# Side-chain replacements in a minibinder against a PTS EIIB domain

A methionine on a surface helix, with an isoleucine and a tyrosine nearby, marked the site on this target, a PTS EIIB type-4 domain-containing protein from Bacillota. Every structure and binding outcome described here was computed, and nothing was measured.

Target sequence: MAKISLVRVDFRLIHGQVVAKWLKQTQATKIIIVNSTLAKDPTMSNIYKMATPANVKCSIVDIDTFVAAWEKNQLGEGIALILFKDVGTTVQAWKKGFPLEQLQIGGLGAGPGRKAVYQNMTLNKEDAAMLKELSGGGVKVFFQATPEDKQMEFEKVDLNF

Starting 72-residue minibinder: MSEVEKIIKELRENEKVDYDNIISRLKKLPKKEVKEFFRRLSSDFLKKVKYKFKSGEEFRELIIYLLEVVNQ

The two are predicted to dock like this:
Amino acid sequence: MAKISLVRVDFRLIHGQVVAKWLKQTQATKIIIVNSTLAKDPTMSNIYKMATPANVKCSIVDIDTFVAAWEKNQLGEGIALILFKDVGTTVQAWKKGFPLEQLQIGGLGAGPGRKAVYQNMTLNKEDAAMLKELSGGGVKVFFQATPEDKQMEFEKVDLNF
Amino acid sequence: MSEVEKIIKELRENEKVDYDNIISRLKKLPKKEVKEFFRRLSSDFLKKVKYKFKSGEEFRELIIYLLEVVNQ
């Protein structure tokens, strides 16, 4: 069974030095991007694989394939960093049986109906409700952009929508 | 010839390329033009270009920058 070292939500997926820092910090041997749109786009999937360090295997899968891989052999072997683009996809995987113990919110950008809740990280009402559901289900939800940043627990954040 | 066309020609024709030079020129372009540059690159072309950089790290940094611009 793979060791799940980090489950991260980042709307940019792979960007700047941030993902490279997390891959190094976690000693991940593989990164799994769970995104159904990207999984259907072989051109963009190959480009994300090119953005991944040579010593790290990059897989890009839809939700159903991801959950099936967990059910079959717990994502195989090695040390996995799991990357989602949004909270909704994360919750769908969890409800379908992926055992989520901790969730890092690493980046959620500004937009209509979105409110900064910690630094420049934003939530809308739907995200907040989904993160409350995860937290209520026993998942430790926290905000942290980089390894140098202090973790901020979701339960300590004032959600004033 | 546009700056996008000049950069593509250099990547195609030169045996080696200078990452710092290419990235600084891309960063000076409007994001619309950087998106156009990205659209003209196939994955097969990029596979050939990666060996023209000093290191795989420089090539990955170029790819990461292009993805960041495209995803804005």
């Amino acid at each position: 069974m793979a060791k799940i070292s980090l489950v991260r939500v980042d709307f940019r997926l792979i960007h700047g030095q941030v993902v490279a820092k997390w891959l190094k910090q976690t000693q991940a041997t593989k990164i799994i991007i769970v995104n159904s749109t990207l999984a259907k786009d072989p051109t963009m999937s190959n480009i994300y694989k090119m953005a991944t360090p040579a010593n790290v295997k990059c897989s890009i899968v839809d939700i159903d394939t991801f959950v099936a891989a967990w059910e079959k052999n717990q994502l195989g072997e090695g040390i996995a960093l799991i990357l989602f683009k949004d909270v909704g996809t994360t919750v769908q995987a969890w409800k379908k049986g992926f055992p989520l113990e901790q969730l890092q919110i690493g980046g959620l950008g500004a937009g209509p109906g979105r409110k900064a809740v910690y630094q420049n990280m934003t939530l809308n009402k739907e995200d907040a409700a989904m993160l409350k559901e995860l937290s209520g289900g026993g998942v430790k939800v926290f905000f942290q952009a980089t390894p140098e940043d202090k973790q901020m627990e979701f339960e300590k954040v004032d959600l004033n929508f | 010839m546009s700056e996008v066309e000049k950069i593509i020609k250099e990547l195609r024709e030169n045996e080696k390329v200078d990452y710092d030079n290419i990235i600084s020129r891309l960063k000076k372009l409007p994001k619309k033009e950087v998106k156009e540059f990205f659209r003209r690159l196939s994955s097969d072309f990029l596979k050939k270009v990666k060996y023209k950089f000093k290191s795989g790290e420089e090539f990955r940094e170029l790819i990461i920058y292009l993805l960041e611009v495209v995803n804005q």

That methionine, target M50, lay against binder L46, K47, F59 and I63. Binder F38, on helix 3, covered target M44 and I47. Along the binder's helix 5, R60 rested on target A51, T52 and P53, I64 on target G16 and A51, and L67 on target I47 and Y48, while N71 hydrogen-bonded to that tyrosine. This design served as the first lead, and each candidate was made from the current lead and compared with it.

## R60F and L67I

With R60F and L67I, the binder was predicted to bind much more weakly. No reliable pose emerged, so the new contacts were unknown. Phenylalanine put a rigid ring where flexible arginine had followed target A51 through P53, and isoleucine moved a branch closer to the backbone beside target I47 and Y48. Either could have spoiled the fit.

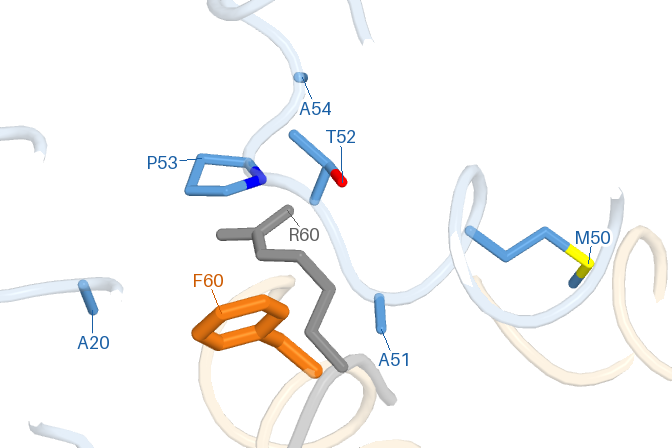
R60F near target A51, T52 and P53, with the old side chain gray, the new one orange and target residues blue. Throughout, dashed lines are the polar contacts of just the one model drawn; the text goes by what most predictions agree on, which may be fewer bonds.

## F59L and R60K

The pair F59L and R60K gave weaker predicted binding. Leucine offered target M50 less surface than the ring had, and lysine kept arginine's charge without its flat guanidinium group. The complex could not be placed with confidence, leaving both explanations tentative.

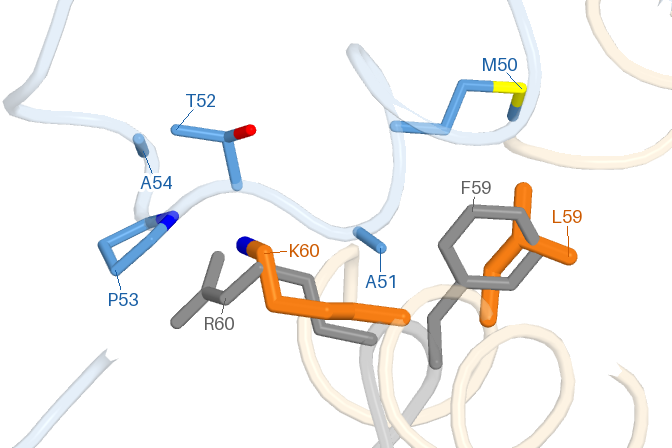
F59L and R60K beside target M50, A51, T52 and P53.

## L67Q and E68R

A candidate carrying L67Q and E68R was predicted to bind far more weakly. Glutamine brought a polar amide to hydrophobic target I47 and Y48, a plausible mismatch, while arginine reversed a charge that had only grazed target G16. The pose was too uncertain to test either idea.

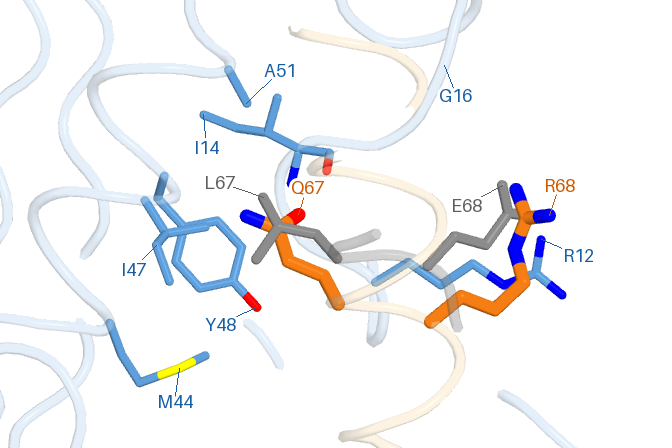
L67Q and E68R with target G16, I47 and Y48.

## L46A and R60I

Predicted binding fell sharply with L46A and R60I. Alanine removed most of the helix 4 side chain that had touched target M50, and isoleucine lacked arginine's reach toward target T52 and P53. Lost packing was a reasonable guess, though no dependable pose supported it.

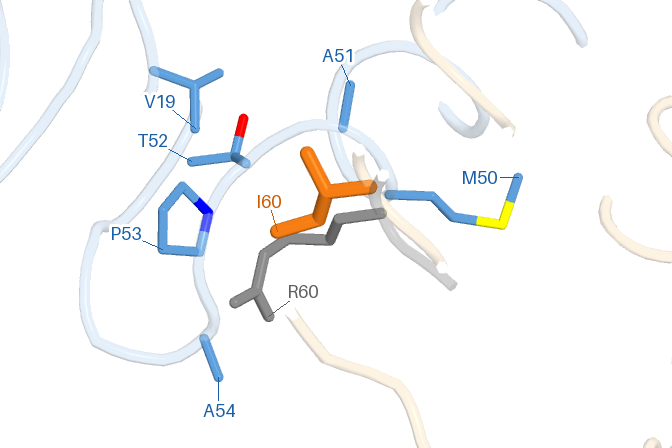
R60I next to target A51, T52 and P53.

## F38E and E61M

Together, F38E and E61M were predicted to weaken binding. Binder E38 still touched target M44 and I47, but a carboxylate probably suited them less than a ring. Binder M61 lost glutamate's faint contact with target Q17. Elsewhere, binder I64 left target G16, and binder N71 gained a hydrogen bond to the backbone of target R12.

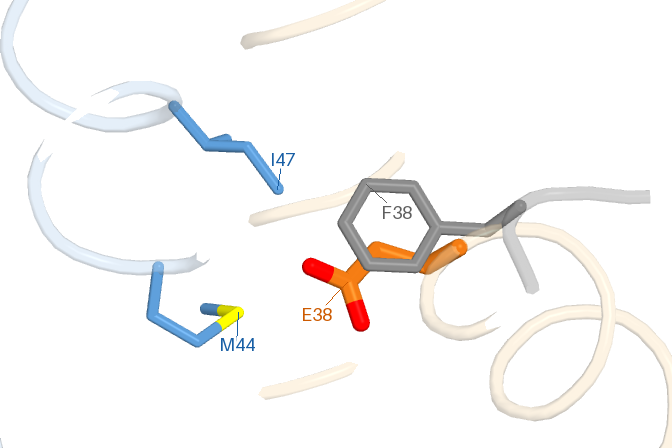
F38E alongside target M44 and I47.

## K47M and R60K

The K47M and R60K candidate was expected to bind much more weakly. Methionine might have seemed a natural partner for target M50, which binder K47 had touched, but no trustworthy pose was found. Lysine at binder position 60 had again accompanied a loss, though never on its own.

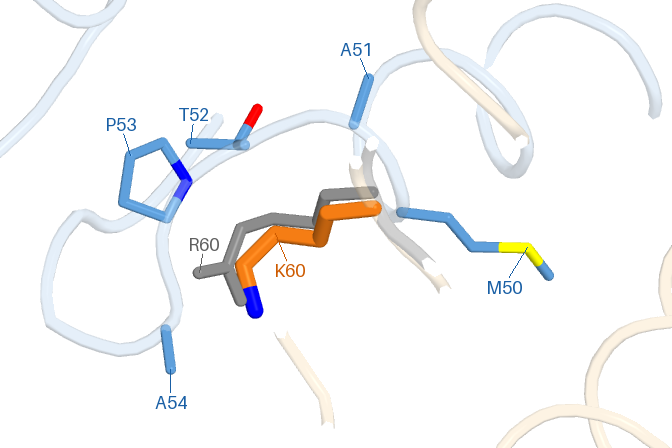
R60K with target A51, T52 and P53.

## E10D and I64V

With E10D and I64V, the binder was predicted to bind more tightly. Position 10, on binder helix 1, had no lasting target contact as either residue. Binder V64 kept isoleucine's contacts with target G16 and A51 and added target H15. The smaller side chain may have let helix 5 settle against that loop, although its effect was not isolated. Both replacements were carried forward.

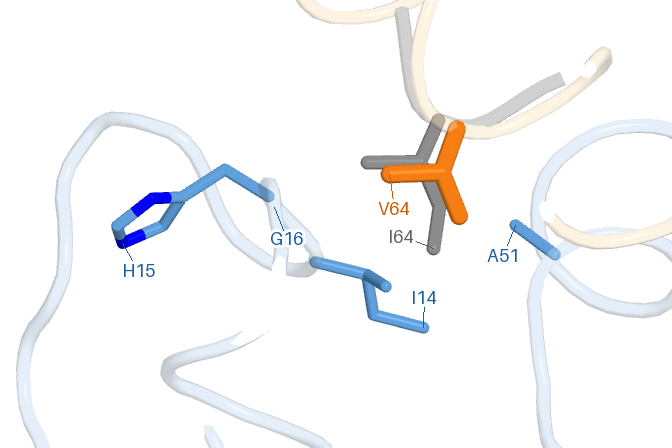
I64V beside target H15, G16 and A51.

## R60F and N71K

Combining R60F and N71K made predicted binding far weaker. In the current lead, binder R60 both packed against the target and hydrogen-bonded to the backbone of target A51, a bond that phenylalanine's ring could not make. Lysine displaced the asparagine bonded to target Y48. The new arrangement remained unresolved.

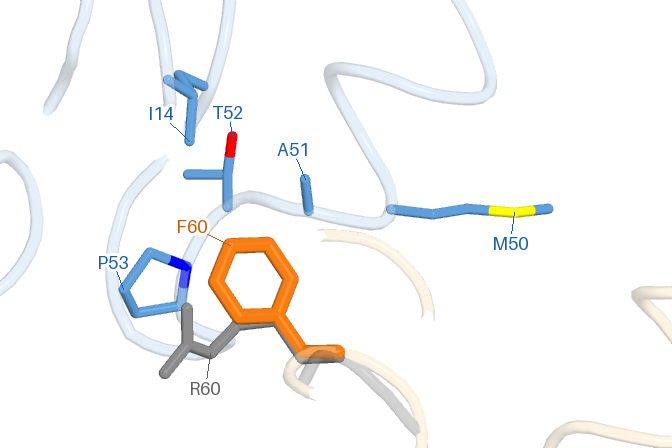
R60F near target A51, T52 and P53, with the variant laid onto the earlier design's pose.

## R60Y and E61R

R60Y with E61R was also predicted to bind much more weakly, and yielded no credible pose. Binder E61 had made no stable target contact, so suspicion fell more on position 60. Tyrosine could donate a hydrogen bond, but perhaps not from the right place for the backbone of target A51.

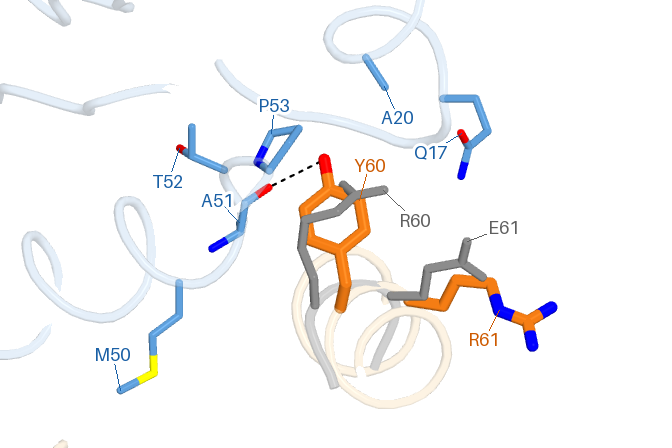
R60Y and E61R with target Q17, A51, T52 and P53.

## L46H and E61P

Weaker binding was predicted for L46H and E61P. Binder L46 had packed against target I47 and M50, whereas histidine touched and hydrogen-bonded to target T43. Binder P61 stayed off the target, but proline may have distorted helix 5, whose R60 and N71 lost their hydrogen bonds to target A51 and Y48. Binder S43 also lost its bond to target N46. New contacts, from binder F45 to target M50 and binder E57 to the backbone of target A54, apparently did not compensate.

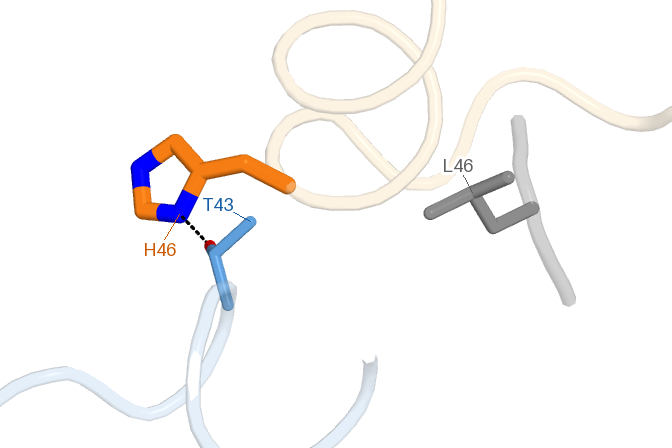
L46H beside target T43, with the old binder laid onto the new pose.

## F38Y and R60Q

The replacements F38Y and R60Q brought a large drop in predicted binding. Binder Y38 still covered target M44 and I47. Binder Q60 retained the packing and backbone bond at target A51 but no longer reached target T52 or P53. Arginine's length therefore seemed to matter, although tyrosine's added hydroxyl could also have been costly.

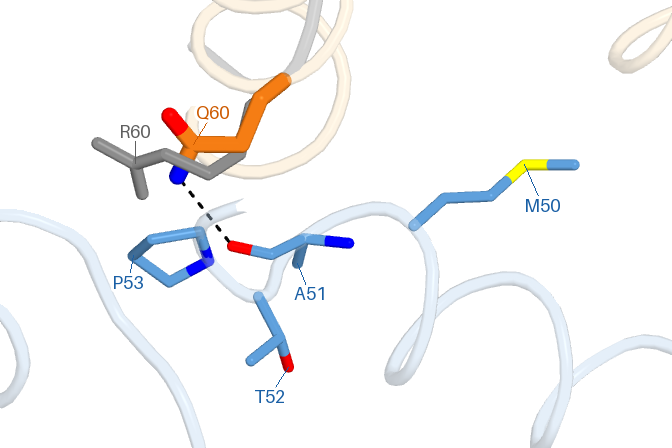
R60Q near target A51, T52 and P53.

## F38L and F59E

With F38L and F59E, the binder was predicted to hold on far more weakly. Binder L38 kept target I47 but lost M44, and binder E59 made no sustained contact where the ring had met target M50. The bond from binder S43 to target N46 also disappeared. Aromatic rings often pack well against methionine, which may explain the cost of removing these.

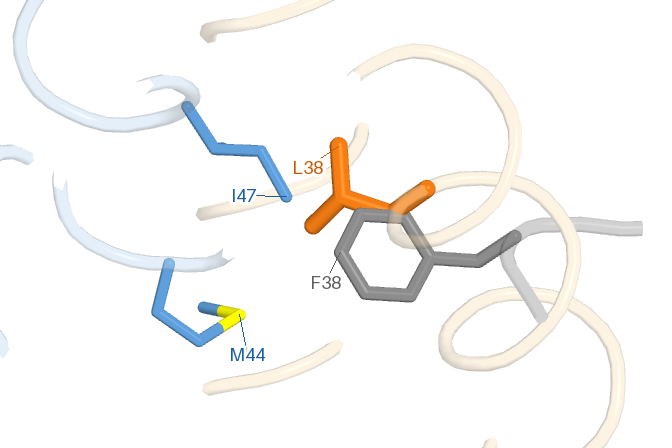
F38L with target M44 and I47.

## L67Y and E68Q

L67Y and E68Q were computed to weaken binding greatly. Tyrosine may have been too bulky for leucine's place against target I47 and Y48. Glutamine removed the charge from binder E68, which in the current lead touched target H15 and hydrogen-bonded to the backbone of target G16. Without a settled pose, the cause stayed open.

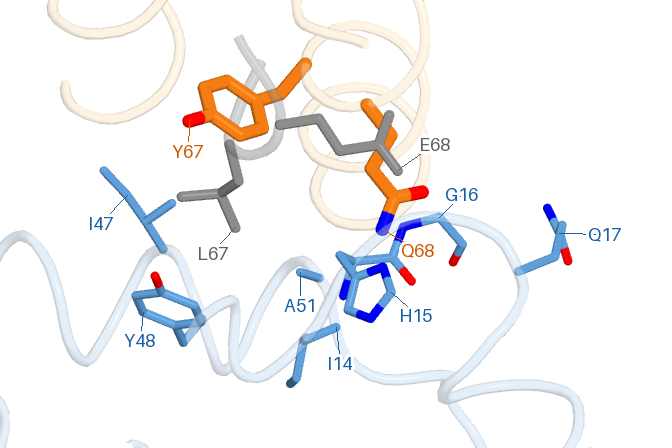
L67Y and E68Q near target H15, G16, I47 and Y48, with the variant laid onto the earlier design's pose.

## I23M and L41T

A candidate with I23M and L41T was predicted to bind much more tightly. Neither position, on binder helices 2 and 3 respectively, had a persistent target contact before or after. Binder S43 even lost its bond to target N46, and binder L46 left target M50. The contacts did not explain the gain, though the binder's own helices may have packed differently. Both replacements joined the current lead.

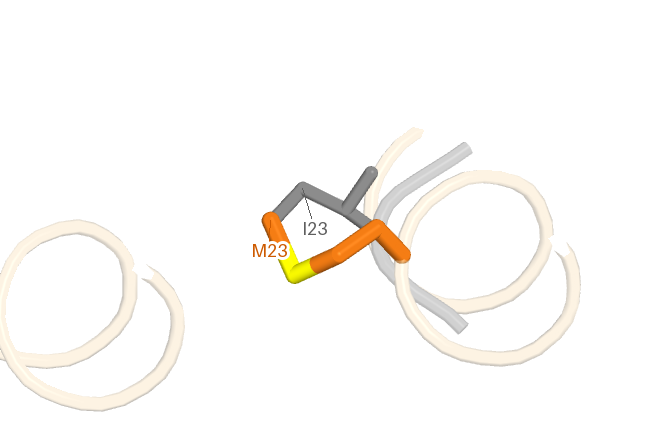
I23M, with no target residue close enough to be drawn.

## F38I and E68Y

Predicted binding was far weaker with F38I and E68Y. Like leucine before it, binder I38 reached target I47 but not M44. Binder Y68 lost glutamate's hydrogen bond to the backbone of target G16 and found no steady substitute. Binder L46 regained target M50, but binder R60 slipped from target T52 and binder V64 from target A51, suggesting a looser fit along helix 5.

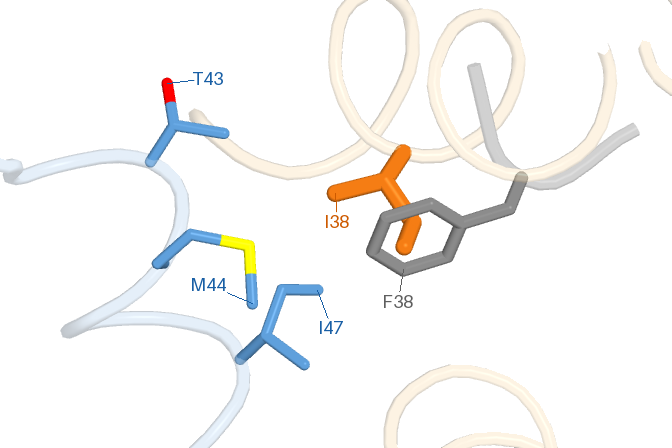
F38I beside target T43, M44 and I47.

## F59H and R60M

For F59H and R60M, the prediction was much weaker binding, with no convincing pose. Histidine offered target M50 a smaller, more polar ring. Methionine was long and flexible like arginine, but could not donate the hydrogen bond to the backbone of target A51.

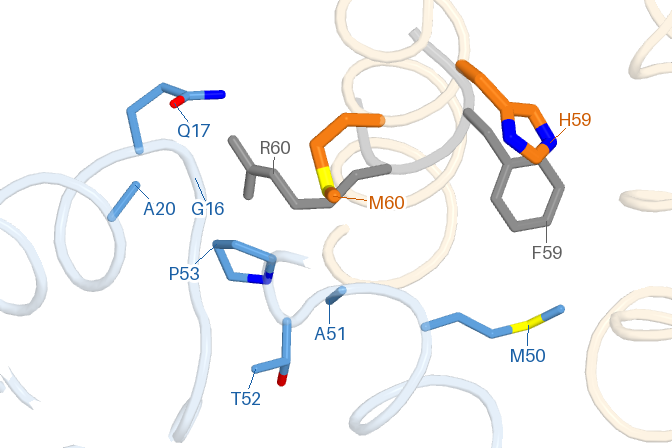
F59H and R60M with target M50, A51, T52 and P53.

## The final design

The best design overall carried E10D, I23M, L41T and I64V. It was predicted to bind much more tightly than the start, with a confidently modelled interface.

Final sequence: MSEVEKIIKDLRENEKVDYDNIMSRLKKLPKKEVKEFFRRTSSDFLKKVKYKFKSGEEFRELIVYLLEVVNQ

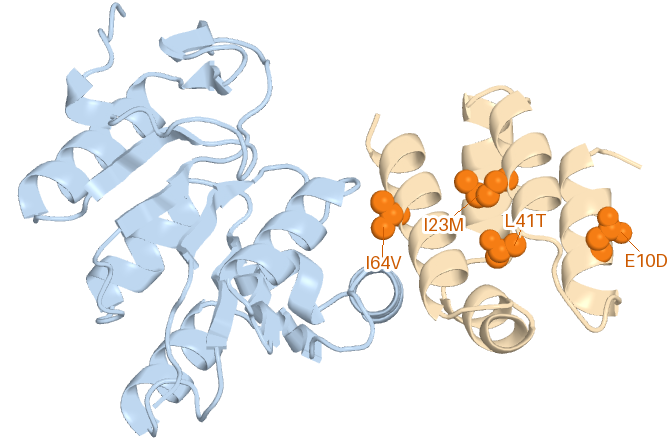
The whole final complex, with the target pale blue, the binder pale orange and side chains that differ from the start as orange spheres.

## What this target wants

The predictions favored hydrophobic cover for the target's helix: phenylalanine at binder position 38 for target M44 and I47, phenylalanine at 59 for target M50, and leucine at 67 for target I47 and Y48. Binder I63, never replaced, lay across target I47, M50 and A51.

At the neighboring loops, they favored arginine at binder position 60, which bonded to the backbone of target A51 and extended over T52 and P53. Compact valine at binder 64 fitted against target G16 and A51, and glutamate at binder 68 bonded to the backbone of target G16.

The predictions argued against smaller or more polar residues at binder 38 and 59, any tested substitute at 60, 67 or 68, and probably proline within helix 5. Because replacements always came in pairs, each preference remained an inference. The largest predicted gain came from positions that did not steadily touch the target, so the binder's own framework also deserved attention.